# Tuning a nanobody against the antitoxin RelB

The target, the addiction module antitoxin RelB from Rickettsieae (possibly one domain of it): MEVNNVYNIIYLDKVTSRDIPKLSPPIKAMVKSAIEEKLLADPIKFGKPLRYNLKNSRSLRIGDYRVIYQIENITIQILKIGHRRDCYDYERS

The starting nanobody: QVQLVESGGGSVQAGGSLRLSCAASGSLENFIGMAWFRQAPGKGREGVAVIDSDTHYADAVKGRFTISQDNAKNTLYLQMNSLKPEDTAMYYCAAGVPDGDSIDELDPEDAQYWGQGTQVTVSS

Folding the sequences together gives this model.
Amino acid sequence: MEVNNVYNIIYLDKVTSRDIPKLSPPIKAMVKSAIEEKLLADPIKFGKPLRYNLKNSRSLRIGDYRVIYQIENITIQILKIGHRRDCYDYERS
Amino acid sequence: QVQLVESGGGSVQAGGSLRLSCAASGSLENFIGMAWFRQAPGKGREGVAVIDSDTHYADAVKGRFTISQDNAKNTLYLQMNSLKPEDTAMYYCAAGVPDGDSIDELDPEDAQYWGQGTQVTVSS
């Protein structure tokens, strides 16, 4: 009958304060729609698992952009949003 | 800084096989994705195979090439079977590539580290 909206979404503070403001309005809208339409519906089906130091994380791919997230129980925690070239900082901390 | 060193290239007749190796100075588990690129004379560098949580191949090599890695040896491999003259190129190992759905999304500018390359020459 209706889509079961079991999951909730939490954004890390730096995603809200840093990642999202960098996005142009069209990209911001596209990402929001993808999160609401895909991740809330089935975050396992629509995101690709990552490996190694990100093995508990998944990547939702939206053109050249990525949403990096984790699933804990019924919470989808958004860890990073950005261009695929910039989302994976391997040696910069 | 990670150093990548390719080996295993050489000359082979069409239909032959070669196995390329890429030895890394550090753990491959630091990278969600690694890839092989190639560059033929007069052409740009193109993606051949990528490995992340899955594997993807260029259409020209599907069914003939296999990418794999051995984390205990910090080594990435490319097994190349049924080689054709069109496979003649300098082959490069790359680390630190993003995840993707297809090799077409792989851009050379996406890789964080590169090897020096190893030449593969396939004669008819």

The site combines strand residues Ser59, Arg61 and Arg66 of the target with its loops at Lys48 to Asn53 and around Arg84, Arg85 and Tyr88. It is rich in positive charges and tyrosines. Numbering runs sequentially along each chain, without an antibody scheme.

No experiment backs these structures or binding outcomes; all are computed predictions. Each step mutates the parent, meaning the best nanobody so far, and is compared with it.

## CDR1 and CDR3 across the site

Binder Ile32 packs against target Leu54, Tyr88 and Tyr90, and its backbone hydrogen-bonds to Arg51. Binder Asp99 forms salt bridges with target Arg61 and Arg66 and hydrogen bonds with Ser59 and Tyr88. What happens with I32S and D99Q together?

Predicted binding is reduced, and the complex cannot be placed reliably. Removing a hydrophobic side chain and a well-paired charge could both matter.

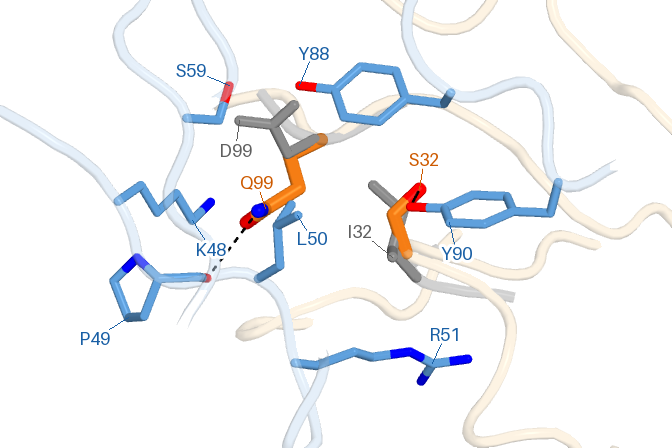
I32S and D99Q near target Arg51, Ser59, Tyr88 and Tyr90, with old side chains gray, new ones orange and target residues blue. Each close-up shows one of several predicted models, with close polar atoms joined by dashes; the text follows the consensus of the predictions, so the two can differ.

In the binder, Leu28 grazes target Tyr52 and Gly96 grazes target Tyr90. How do L28K and G96V fare?

They greatly reduce predicted binding and leave the pose uncertain. Such light contacts explain little, though either residue might help shape its loop.

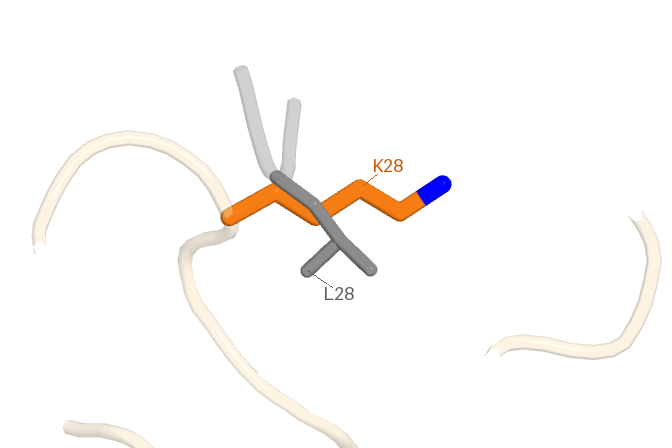
L28K, with no target residue near enough to draw.

What if I32A alone trims the binder side chain lying against target Leu54, Tyr88 and Tyr90?

Again predicted binding is reduced, with no dependable pose. In this parent, the surrounding residues probably cannot make up for the isoleucine's lost packing.

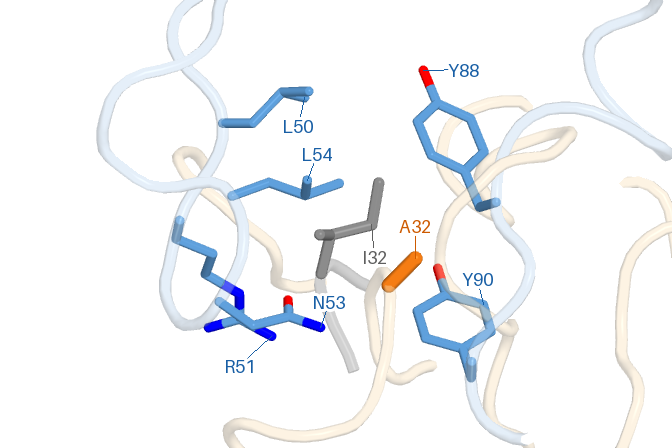
I32A overlaid on the earlier pose, near target Leu54, Tyr88 and Tyr90.

D99N keeps the shape of the binder aspartate that pairs with target Arg61 and Arg66 but removes its charge. What does that do?

The result is reduced predicted binding and an unresolved pose. Asparagine can hydrogen-bond but cannot form salt bridges, so the charge itself appears to matter.

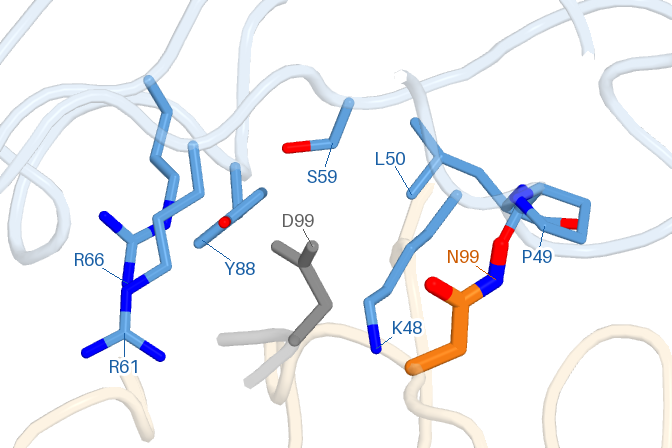
D99N among target Ser59, Arg61, Arg66 and Tyr88.

Binder Gly33 only brushes target Arg51 and Tyr90, while binder Asp101 makes a salt bridge with target Arg61. What follows from G33D with D101L?

Predicted binding is reduced, and no trustworthy arrangement emerges. Leucine gives up an ion pair, and aspartate may not fit where glycine sits; either could be responsible.

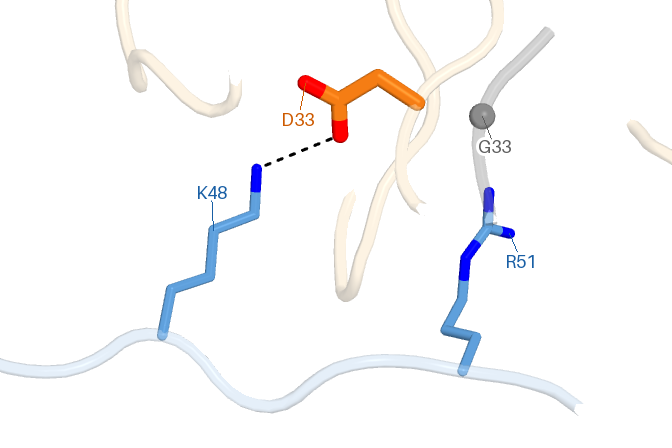
G33D near target Lys48 and Arg51.

Binder Glu29 rests on target Tyr52, and the backbone of binder Val97 hydrogen-bonds to target Tyr90. What is the effect of E29S and V97D?

This pair reduces predicted binding and leaves the docking in doubt. Serine offers less packing surface, and a charge at position 97 might disturb CDR3, but the effects cannot be separated.

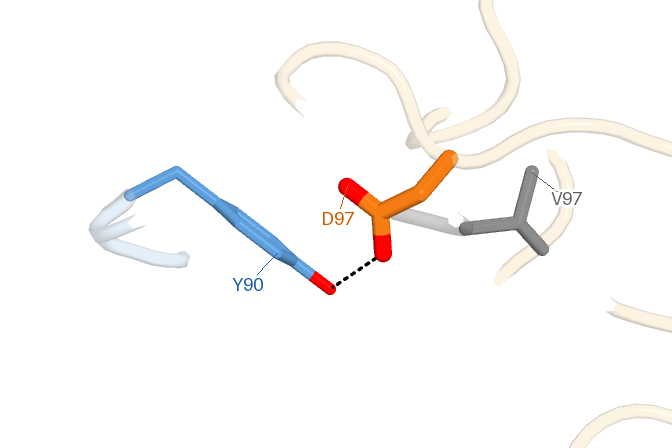
V97D beside target Tyr90.

## Around the target's Lys48, Arg51 and Arg61

Binder Gly33 lies just within reach of target Arg51 and Tyr90, and binder Gly100 hydrogen-bonds through its backbone to target Lys48. How does the complex respond to G33R and G100R?

Predicted binding is sharply reduced, without a reliable pose. Long, positive side chains are plausibly repelled by a surface already lined with lysine and arginine.

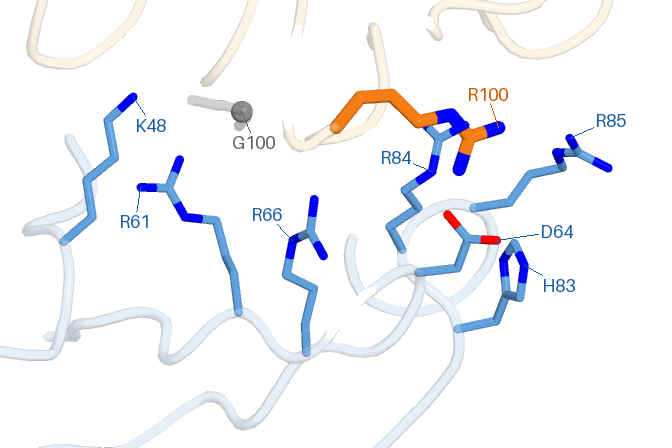
G100R overlaid on the earlier pose, near target Lys48, Arg61, Arg66 and Arg84.

Binder Asp99 and Asp101 both pair with target Arg61, and Asp99 also with Arg66. Where do D99Y and D101Q lead?

They bring a large reduction in predicted binding, and the pose becomes uncertain. The likely cost is the loss of both negative charges, perhaps compounded by tyrosine's bulk.

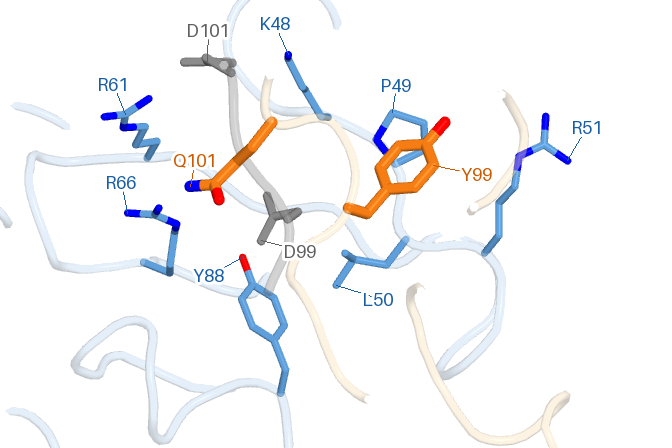
D99Y and D101Q near target Arg61, Arg66 and Tyr88.

What about G100V, at the binder glycine whose backbone meets target Lys48?

Predicted binding is improved, and this variant becomes the parent. Val100 keeps the backbone hydrogen bond, while binder Phe31, Val97 and Gln112 lose their contacts with target Tyr90. The contacts do not explain the gain; valine may steady the loop without adding positive charge.

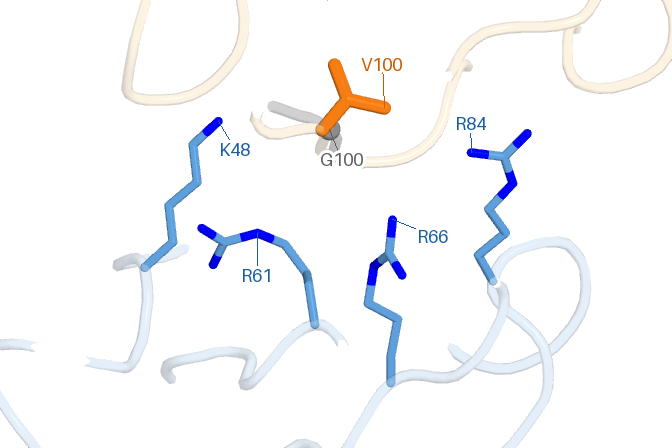
G100V near target Lys48, Arg61, Arg66 and Arg84.

Binder Asp52 forms a salt bridge with target Lys48 and a backbone hydrogen bond with Arg51, while binder Asp99 still engages target Arg61 and Arg66. What comes of D52E with D99F?

Predicted binding is heavily reduced, and the model finds no convincing pose. Phenylalanine can make none of the aspartate's side-chain polar bonds, a likely cause, although the longer glutamate may also contribute.

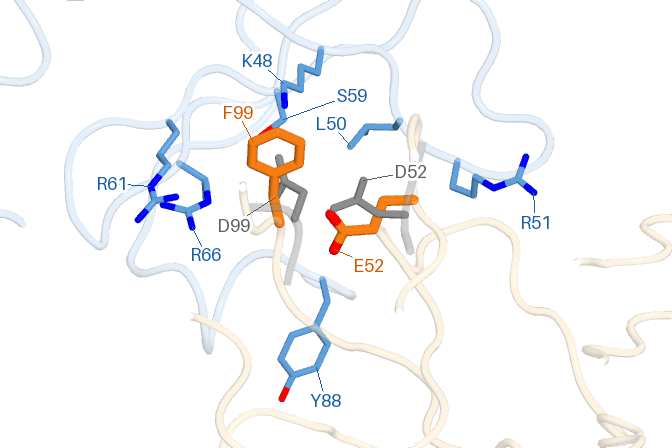
D99F and D52E near target Lys48, Arg51, Arg61 and Arg66.

In this parent, binder Ile51 hardly reaches target Arg51. What does I51M do?

It reduces predicted binding. Met51 is just as marginal a contact, but CDR3 shifts: binder Asp99 loses its salt bridge to target Arg61, and binder Glu105 pairs with that arginine while giving up its backbone bond to target Arg84. The cost may therefore be indirect.

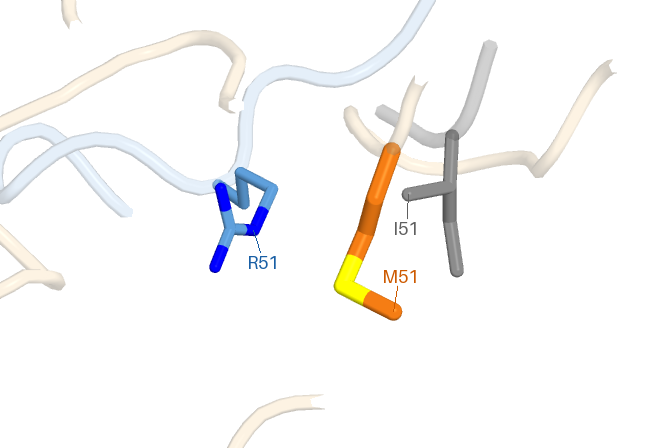
I51M beside target Arg51.

D99Q and D101T put neutral polar groups in place of the binder aspartates facing target Arg61 and Arg66. How does that exchange turn out?

The reduction in predicted binding is large, with no settled pose. As with D99N, hydrogen-bonding groups seem a poor substitute for charge here.

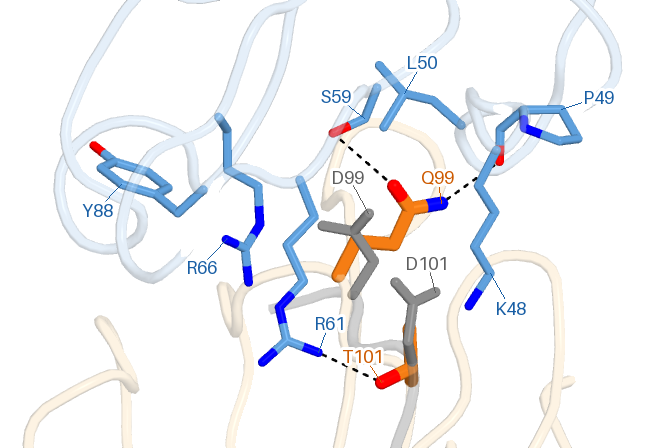
D99Q and D101T near target Ser59, Arg61, Arg66 and Tyr88.

## Along the target's Tyr52 and Tyr88 loops

Binder Glu29 packs against target Tyr52, and binder Asp107 now has a salt bridge with target Arg85. What happens with E29K and D107V?

Together they improve predicted binding, and both join G100V in the parent. Lys29 still lies against Tyr52, while Val107 scarcely meets Arg85. Binder Phe31 and Gln112 regain packing with target Tyr90, and binder Asp110 stops packing against Arg85. The recovered packing may outweigh the lost salt bridge, but neither mutation can be credited alone.

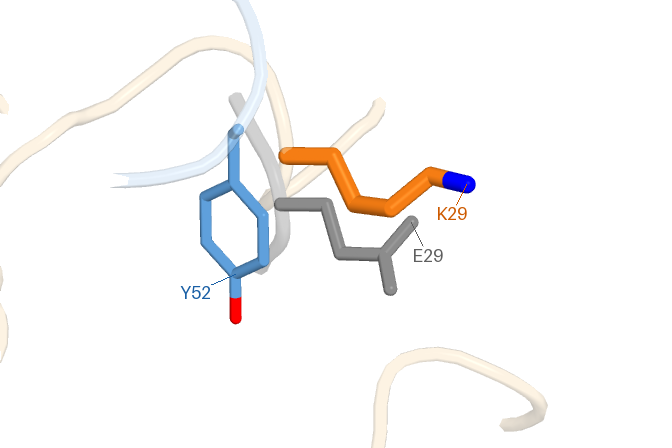
E29K beside target Tyr52.

The backbone of binder Ile51 now hydrogen-bonds to target Arg51, and binder Ser53 packs against target Pro49 and bonds to its backbone. How do I51M and S53A compare with the parent?

Predicted binding is reduced. Met51 only skims Arg51, and Ala53 keeps the packing but has no hydroxyl to bond with. Binder Gln69 also loses its hydrogen bond to target Tyr52. These losses probably outweigh a new contact between binder Ile32 and target Leu50.

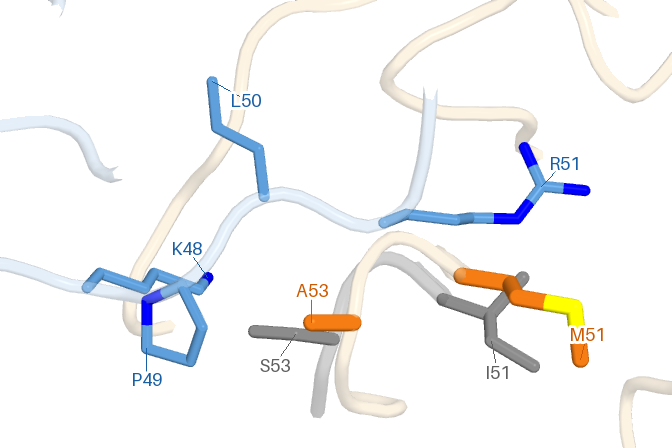
S53A and I51M near target Pro49 and Arg51.

Binder Met34 lightly touches target Arg51, while binder Gln112 bonds to the backbone of target Arg85 and packs against Tyr90. What do the aromatic replacements M34W and Q112Y bring?

Predicted binding is strongly reduced. Trp34 makes no lasting target contact, and Tyr112 keeps the Arg85 bond but not the Tyr90 packing. Despite some new contacts elsewhere, binder Lys29 leaves target Tyr52, and binder Ile32 loses target Arg51 and Leu54. The added bulk may displace CDR1.

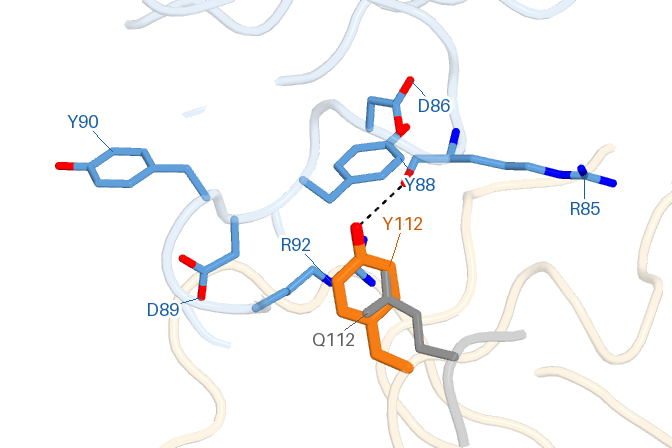
Q112Y near target Arg85, Tyr88 and Tyr90.

Binder Ile32 packs against target Leu54 and Tyr88, and both it and binder Ile51 make backbone hydrogen bonds to target Arg51. What happens when I32A and I51M are combined?

Predicted binding is improved, and the pair is carried into the parent. Both backbone bonds go, but Ala32 still touches Tyr88 and Met51 now packs against Arg51. Binder Phe31 moves from target Tyr90 to Tyr52, which binder Met34 also reaches as binder Lys29 leaves it. Binder Asn30 gains packing with target Asp89, while binder Asp54 stops packing against target Lys48.

Each mutation alone reduced predicted binding. The smaller alanine may let CDR1 resettle and accommodate methionine, though those single mutations were made in earlier parents, so the background could matter too.

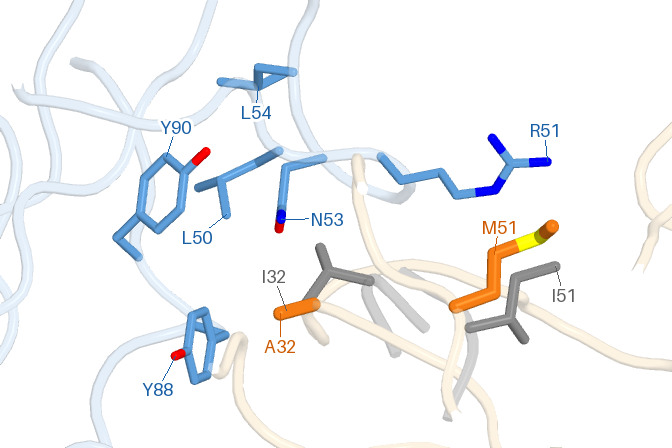
I32A and I51M near target Arg51, Leu54 and Tyr88.

Binder Phe31 lies against target Tyr52 with a backbone hydrogen bond to Asn53, and binder Ala32 touches target Tyr88. What is the outcome of F31V with A32P?

A steep reduction in predicted binding follows, and the pose is no longer clear. Valine lacks the aromatic ring and proline constrains the backbone, so either might undo the CDR1 arrangement.

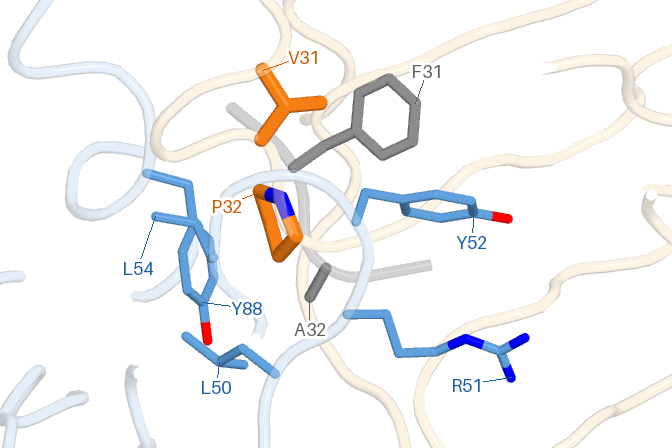
A32P and F31V near target Arg51, Tyr52 and Tyr88.

Binder Asp52 and Asp54 each form a salt bridge with target Lys48. What do D52G and D54S do?

They greatly reduce predicted binding, leaving no credible pose. The lysine loses both acidic partners, the probable cause, and glycine may also loosen CDR2.

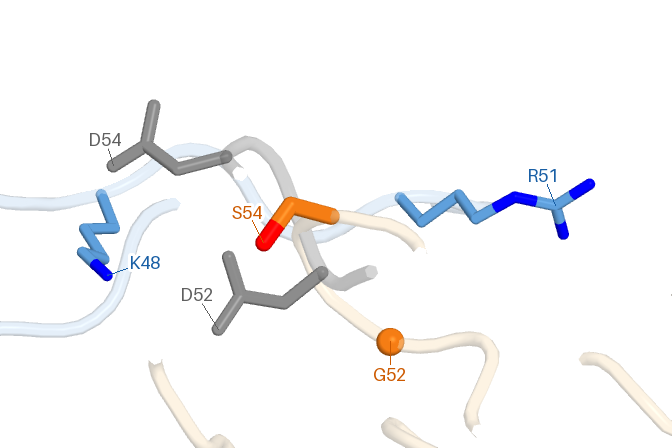
D52G and D54S near target Lys48 and Arg51.

## The interface as a whole

The best design carries E29K, I32A, I51M, G100V and D107V. Its predicted binding is greatly improved over the start, and its modelled interface is moderately confident.

Its sequence: QVQLVESGGGSVQAGGSLRLSCAASGSLKNFAGMAWFRQAPGKGREGVAVMDSDTHYADAVKGRFTISQDNAKNTLYLQMNSLKPEDTAMYYCAAGVPDVDSIDELVPEDAQYWGQGTQVTVSS

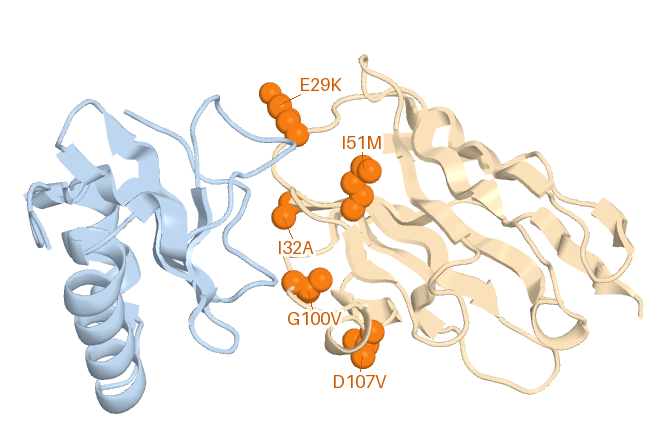
The final complex, with the target pale blue, the binder pale orange and side chains that differ from the start as orange spheres.

The predictions favor acidic side chains facing this target's positive charges. The clearest case is binder Asp99, which in the final model pairs with target Arg66 and hydrogen-bonds to Ser59 and Tyr88. Binder Asp101 meets target Arg61, and binder Asp52 and Asp54 meet target Lys48, though these were only changed alongside other mutations. Binder Asp110, never mutated, pairs with target Arg84 and Arg85. Not every acid is needed, since the favored design lacks Glu29 and Asp107.

Around these charges, the models favor valine at binder position 100, Ser53 against target Pro49, and Phe31 and Met34 against target Tyr52. A small Ala32 at target Tyr88 and a flexible Met51 at target Arg51 are favored only in combination.

Above all, the predictions argue against neutralizing Asp99 or removing the acids at target Lys48. On the weaker evidence of paired mutations, they also discourage arginines at binder positions 33 and 100, large aromatics at 34 and 112, and valine with proline at 31 and 32.